Designing a nanobody against a DUF7831 domain-containing protein

The target is a DUF7831 domain-containing protein, or possibly one domain of it: MPLEYRKFITRQMLKDEPDTLFVFGDNLSRVGLGGQAKEMRGEPNAVGIPTKKLPLMADHAFFTDDDYFLVLDQLLEADKRIVEHLNSGGTVVWPEDGIGTGLAQLDERAPMIAQKIAFMQYLYEYAFPPKLDVF

The starting nanobody, numbered sequentially rather than by an antibody scheme, is: QLQLVESGGGLVQAGGSLRLSCTASGSSEFMGWFRQGPGKEREFVASISSDGTFIYYVDSVKGRFTISRDNAKNTLYLQMNSLKSEDTAVYYCAALTATGGYVQAHWGKGTRVTVSS

Co-folded model of the target and the binder:
Amino acid sequence: MPLEYRKFITRQMLKDEPDTLFVFGDNLSRVGLGGQAKEMRGEPNAVGIPTKKLPLMADHAFFTDDDYFLVLDQLLEADKRIVEHLNSGGTVVWPEDGIGTGLAQLDERAPMIAQKIAFMQYLYEYAFPPKLDVF
Amino acid sequence: QLQLVESGGGLVQAGGSLRLSCTASGSSEFMGWFRQGPGKEREFVASISSDGTFIYYVDSVKGRFTISRDNAKNTLYLQMNSLKSEDTAVYYCAALTATGGYVQAHWGKGTRVTVSS
Repeated sequence: MPLEYRKFITRQMLKDEPDTLFVFGDNLSRVGLGGQAKEMRGEPNAVGIPTKKLPLMADHAFFTDDDYFLVLDQLLEADKRIVEHLNSGGTVVWPEDGIGTGLAQLDERAPMIAQKIAFMQYLYEYAFPPKLDVF
Repeated sequence: QLQLVESGGGLVQAGGSLRLSCTASGSSEFMGWFRQGPGKEREFVASISSDGTFIYYVDSVKGRFTISRDNAKNTLYLQMNSLKSEDTAVYYCAALTATGGYVQAHWGKGTRVTVSS
């Protein structure tokens, strides 16, 4: 399966599947072990999509759509890595709870950024469909 | 209501080229092309973001097809080179919208491409 969804992602799972690329919600500082980063930050087969400025729950730690162009460069960087992996025939794991839908509150605070991530996810499914097994 | 009108389809020999166009009545963040071959389900071909920075192709067309758009004209293009018989299909222009996290595609009526050997 090119794009897969998993609910309970563990650091051991990343270590056991070194050829699988795992996506997680991140922050611009690329620090902390909150949320999805707990199991995925630091692993060579993980890619972070920044959905917050900082790993804090204070208002200044969240994106708004005023940050759209700043975040766009980060989305492009993650997109390149994801697409390269999918082009090579690899599997990408997307968290079942989504990206930016939990602690980052993107739908509420930064709907244009949330929409962009939703389009990326949708297009990964259609551009890299599973192949039928004809055996 | 967003309206999409495709043009540029036709009959072409294998190895040839065609350029498809799609004029939209309004703007959309992502536009793309899908196709439906004889006896097949509709499949994704290519898509492009409004600023041209997010571009996706299905594997079977990479290196042969190029998607582009002209936002001033609300027009989407697909340059199809090195055409093969398996590229024969009705090509549909699509515009993507999102409501909440739910993405939907809106379709044109399609333009027919026939690649003969």

Nothing here is measured; every structure and every effect on binding is a model's prediction.

Is the F30Q mutant a stronger binder? No, it is predicted to be far weaker. The binder's Phe30 rests against the target's helical residues Phe119 and Leu123, and with glutamine the model finds no convincing complex. In this setting, a polar amide apparently cannot replace the ring. The starting design remains the template, the best sequence so far, on which the next mutant is built.

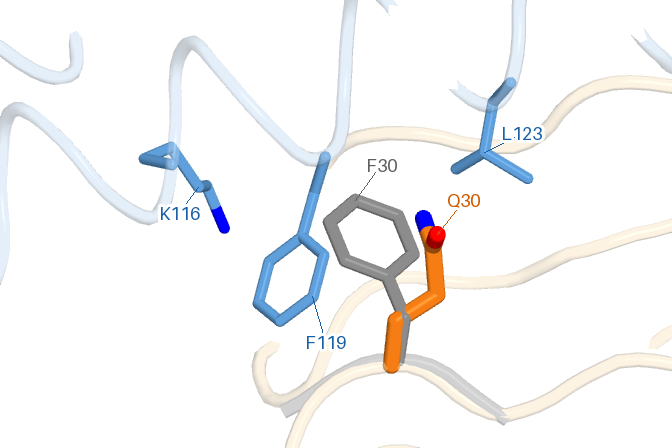
F30Q is overlaid on the template's pose, with the old side chain gray, the new one orange, and the target's Lys116, Phe119 and Leu123 blue. These views use one predicted model apiece and draw its polar contacts as dashes; the text counts only contacts that most of the models share.

Is the mutant with F54L, Y56I and L96I an improvement over the template? No, it is a large predicted step backward. In the template, Phe54 nestles among the target's Leu72, Leu75, Leu76, Asp79, Lys116 and Met120. The binder's Tyr56 hydrogen-bonds to the target's Asp79, and its Leu96 meets the target's Phe119, Tyr122 and Leu123. All three replacements are hydrophobic, so greasiness alone seems insufficient without the shapes or the hydroxyl.

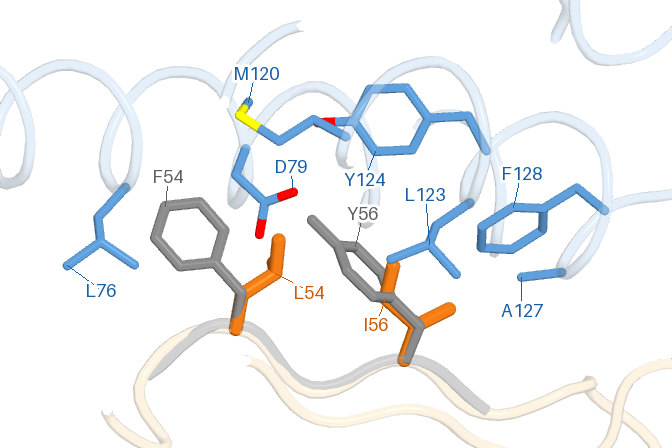
F54L and Y56I are overlaid on the template's pose near the target's Leu76, Asp79, Met120, Leu123 and Tyr124.

Does the S49G mutant hold on to the target more tightly? Seemingly not; its predicted grip loosens greatly. The binder's Ser49 only grazes the target's Lys116, so contacts do not explain the drop. Glycine may make the nearby backbone too flexible.

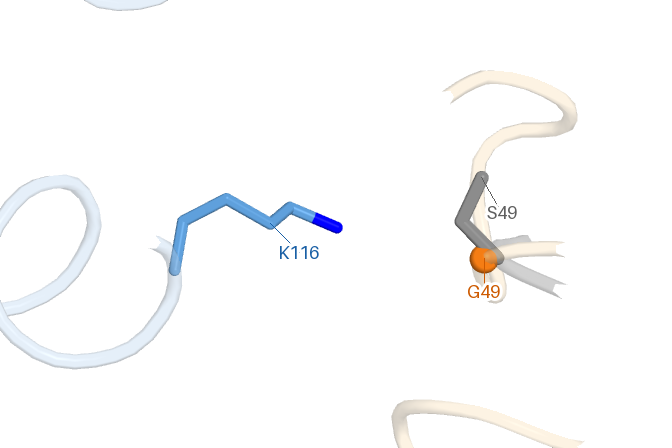
S49G is shown beside the target's Lys116.

Do F30V, A98F and V103I confer improved recognition of the target? No, computed recognition worsens sharply. All three original side chains lean on the target's Phe119. Shrinking one while enlarging two may spoil the fit around that ring, though no single substitution can be blamed.

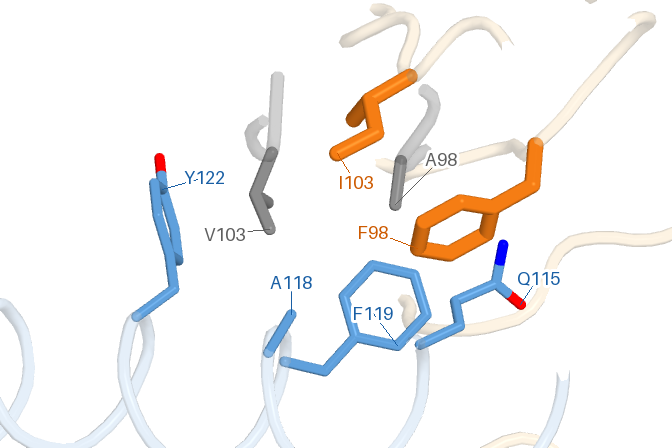
V103I and A98F are overlaid on the template's pose near the target's Gln115, Ala118, Phe119 and Tyr122.

If the mutant with F30D, A98L and G101V were made, would it lose grip on the target? Yes, its grip is expected to loosen severely. Aspartate would bring a charge to the target's hydrophobic Phe119 and Leu123. The other substitutions add bulk where Ala98 meets the target's Gln115 and Phe119 and where Gly101 skims its Ala118. Any of these could contribute.

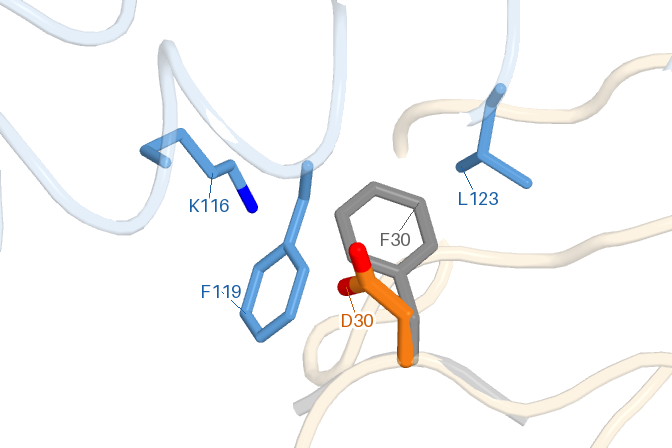
F30D is overlaid on the template's pose near the target's Lys116, Phe119 and Leu123.

True or false: with E29D, F30Y and T97V, the nanobody no longer binds as well as the template? True, it is predicted to bind far less well. The binder's Glu29 forms a salt bridge with the target's Lys116, which the shorter aspartate might not reach. Tyrosine adds a hydroxyl at a hydrophobic contact, while Thr97 hardly meets the target's Phe119. Even conservative substitutions can be costly together.

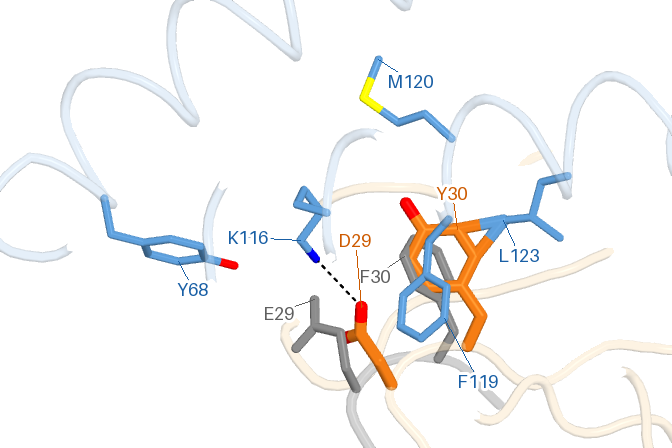
F30Y and E29D are shown with the target's Tyr68, Lys116, Phe119, Met120 and Leu123.

Is the T53L mutant a stronger binder? Yes, it is predicted to be stronger. Threonine lies against the target's Leu76, whereas leucine also reaches Leu72, a helical turn away. The longer, nonpolar side chain probably covers this patch better. The binder's Asp51 also gains a salt bridge with the target's Lys116. T53L joins the template.

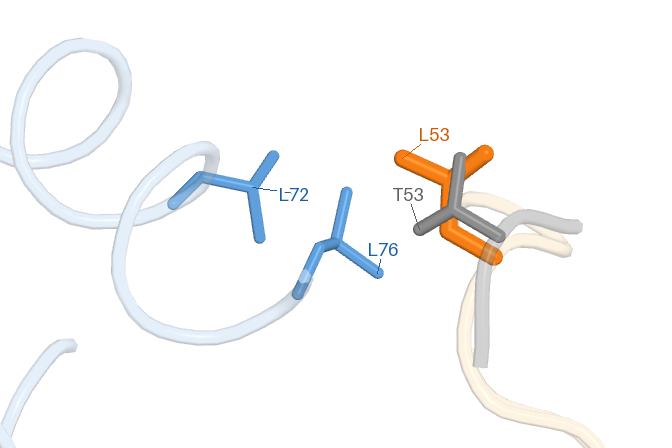
T53L is shown with the target's Leu72 and Leu76.

Is the L53Y mutant an improvement over this new template? No, the model predicts a large step backward. Leu53 fits against the target's Leu72 and Leu76, but with tyrosine the nanobody cannot be placed reliably. The rigid, polar-tipped ring may be too large here, and leucine stays.

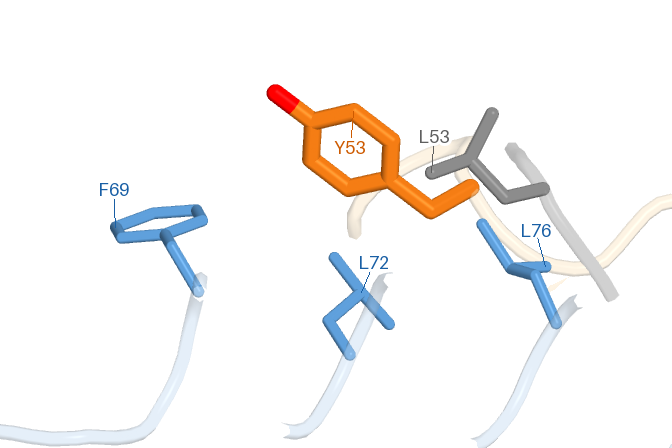
L53Y is shown with the target's Phe69, Leu72 and Leu76.

Does the F30Q mutant hold on more tightly now that Leu53 is present? Seemingly not; its modelled grip is much looser. The improvement at position 53 apparently cannot offset removing the ring from the target's Phe119 and Leu123.

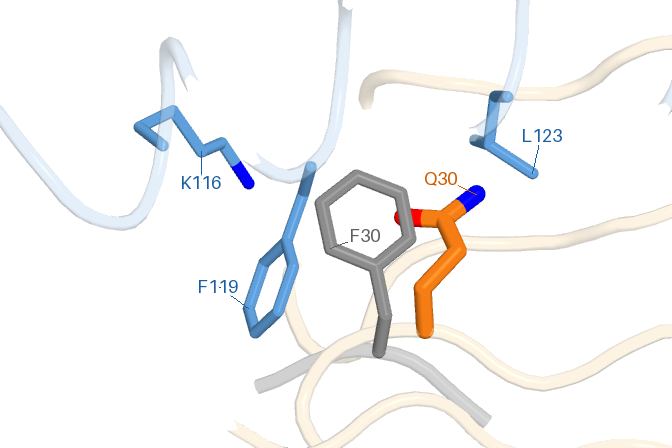
F30Q is shown with the target's Lys116, Phe119 and Leu123.

Do E29S, F54R and G100S confer improved recognition? No, predicted recognition becomes far worse. Serine cannot keep Glu29's salt bridge to the target's Lys116, and arginine puts a charge into Phe54's largely hydrophobic site. Gly100 only brushes the target's Asp107, but the three effects cannot be separated.

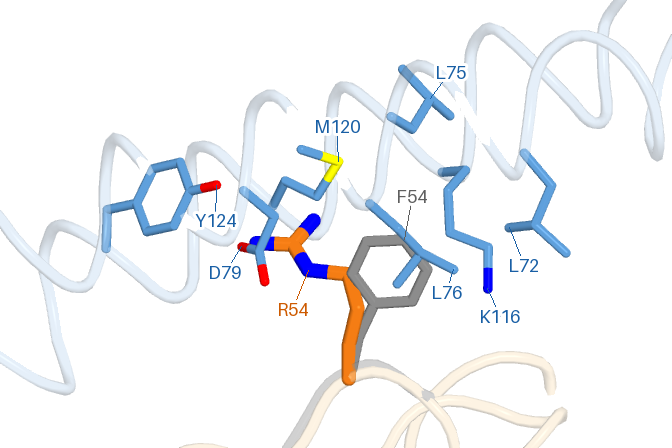
F54R is overlaid on the template's pose near the target's Leu72, Leu75, Leu76, Asp79 and Met120.

Would a mutant with E29D, F54N and G100L lose grip on the target? Yes, its computed grip loosens greatly. Small, polar asparagine seems a poor replacement for Phe54 among the target's leucines and Met120. Shortening the binder's Glu29 or replacing its flexible Gly100 could also hurt.

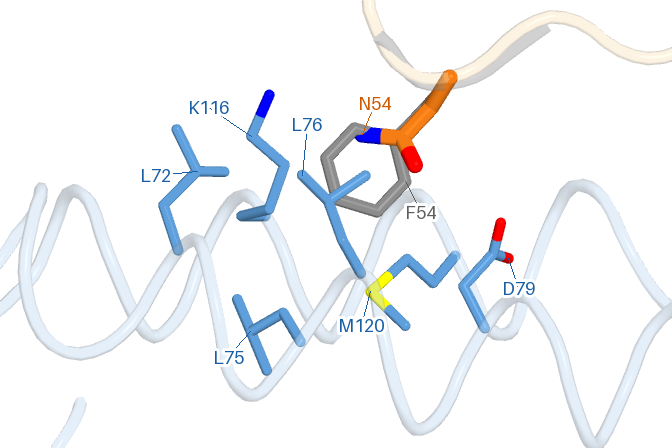
F54N is overlaid on the template's pose near the target's Leu72, Leu75, Leu76 and Met120.

True or false: with L96F, the nanobody no longer binds as well as the template? True, predicted binding is far weaker. Leu96 sits against the target's Phe119, Tyr122 and Leu123, and no dependable arrangement emerges with phenylalanine. Aromatic neighbors might seem to invite another ring, but there is probably too little room.

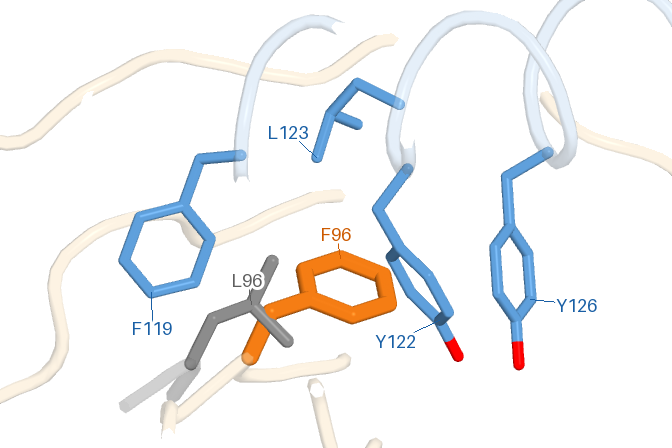
L96F is shown with the target's Phe119, Tyr122, Leu123 and Tyr126.

Is the A105P mutant a stronger binder? Yes, stronger by prediction. Alanine and proline both merely graze the target's Tyr122. Elsewhere, the binder's Glu29 and Phe30 settle against the target's Lys116, while Leu53 loses touch with the target's Leu72. These shifts do not clearly explain the gain; proline may steady the backbone. The template now carries T53L and A105P.

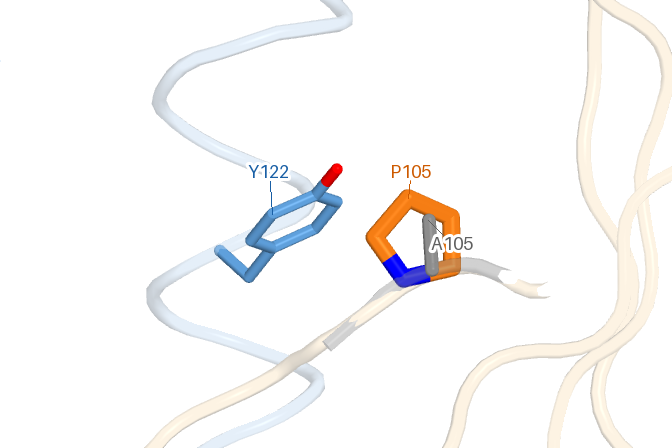
A105P is shown beside the target's Tyr122.

Is the mutant with F30Q, A98K and Y102K an improvement over the template? Yes, it is a predicted improvement. Where Ala98 touches the target's Gln115 and Phe119, Lys98 lies along Gln115 and Ala118 and forms a salt bridge with the target's Asp107. The binder's Gln30 keeps contact with Phe119 and Leu123, though it and Glu29 stop packing against the target's Lys116. Position 102 makes no lasting contact before or after.

The new salt bridge is a plausible reason, but no mutant isolates it. Since F30Q fares badly alone in earlier templates, its acceptance here probably depends on the lysines, Pro105 or both. All three substitutions enter the template.

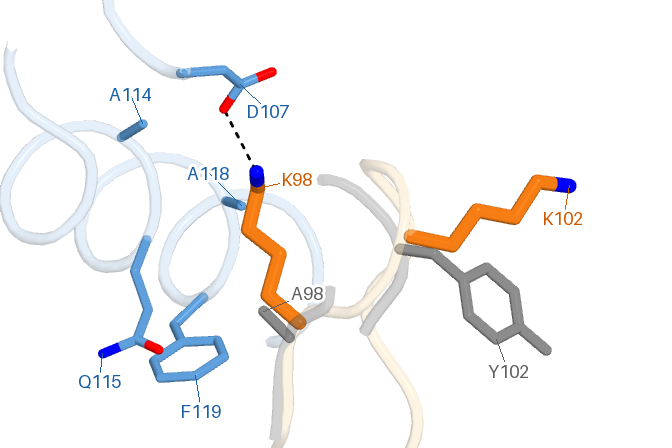
A98K and Y102K are shown with the target's Asp107, Ala114, Gln115, Ala118 and Phe119.

Does the F54R mutant hold on more tightly? Seemingly not; its predicted grip loosens drastically. This time the loss belongs to position 54 alone. Although the target's Asp79 offers an opposite charge, the surrounding leucines and Met120 probably suit a nonpolar ring much better. The template keeps Phe54.

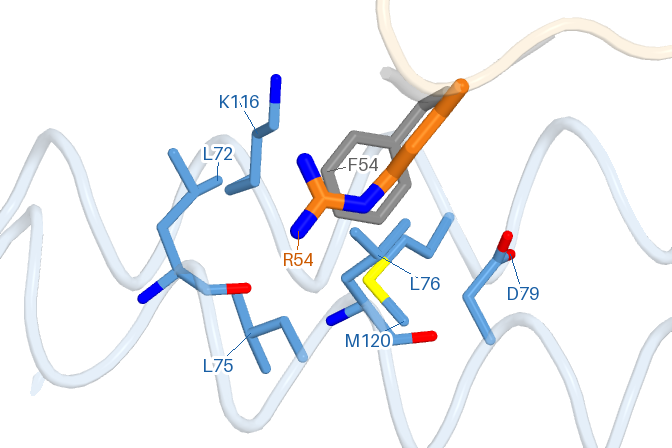
F54R is overlaid on the template's pose near the target's Leu72, Leu75, Leu76, Asp79, Lys116 and Met120.

The best design carries F30Q, T53L, A98K, Y102K and A105P, and is predicted to bind far better than the start, with a confidently modelled interface: QLQLVESGGGLVQAGGSLRLSCTASGSSEQMGWFRQGPGKEREFVASISSDGLFIYYVDSVKGRFTISRDNAKNTLYLQMNSLKSEDTAVYYCAALTKTGGKVQPHWGKGTRVTVSS

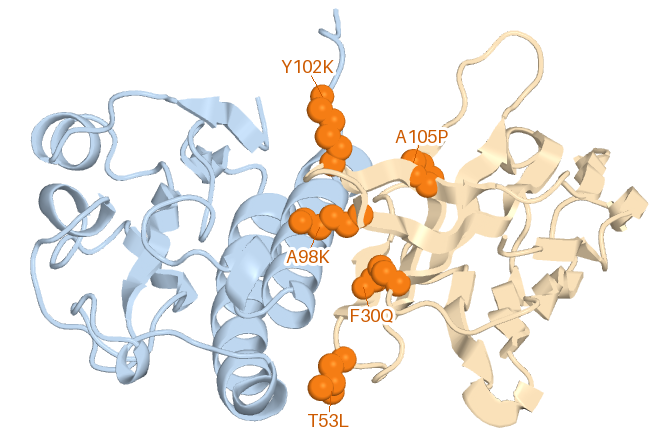
The final complex shows the target in pale blue and the binder in pale orange, with side chains that differ from the start as orange spheres.

The predictions favor a binder that fits closely over the target's hydrophobic helices. That means phenylalanine at 54 among the target's leucines and Met120, leucine at 53 on its Leu76, and leucine at 96 against its Phe119, Tyr122 and Leu123. The binder's Phe44, Tyr56 and Val103 extend this surface, though none is tested alone, and proline is preferred to alanine at 105.

The best model adds polar links: the binder's Tyr56 and Lys62 hydrogen-bond to the target's Asp79 and Asn87, and its Asp51 and Lys98 pair with the target's Lys116 and Asp107, respectively. Position 30 covers the target's Phe119 and Leu123, with glutamine accepted only in the final combination. The predictions argue against arginine at 54, tyrosine at 53, phenylalanine at 96 and glycine at 49.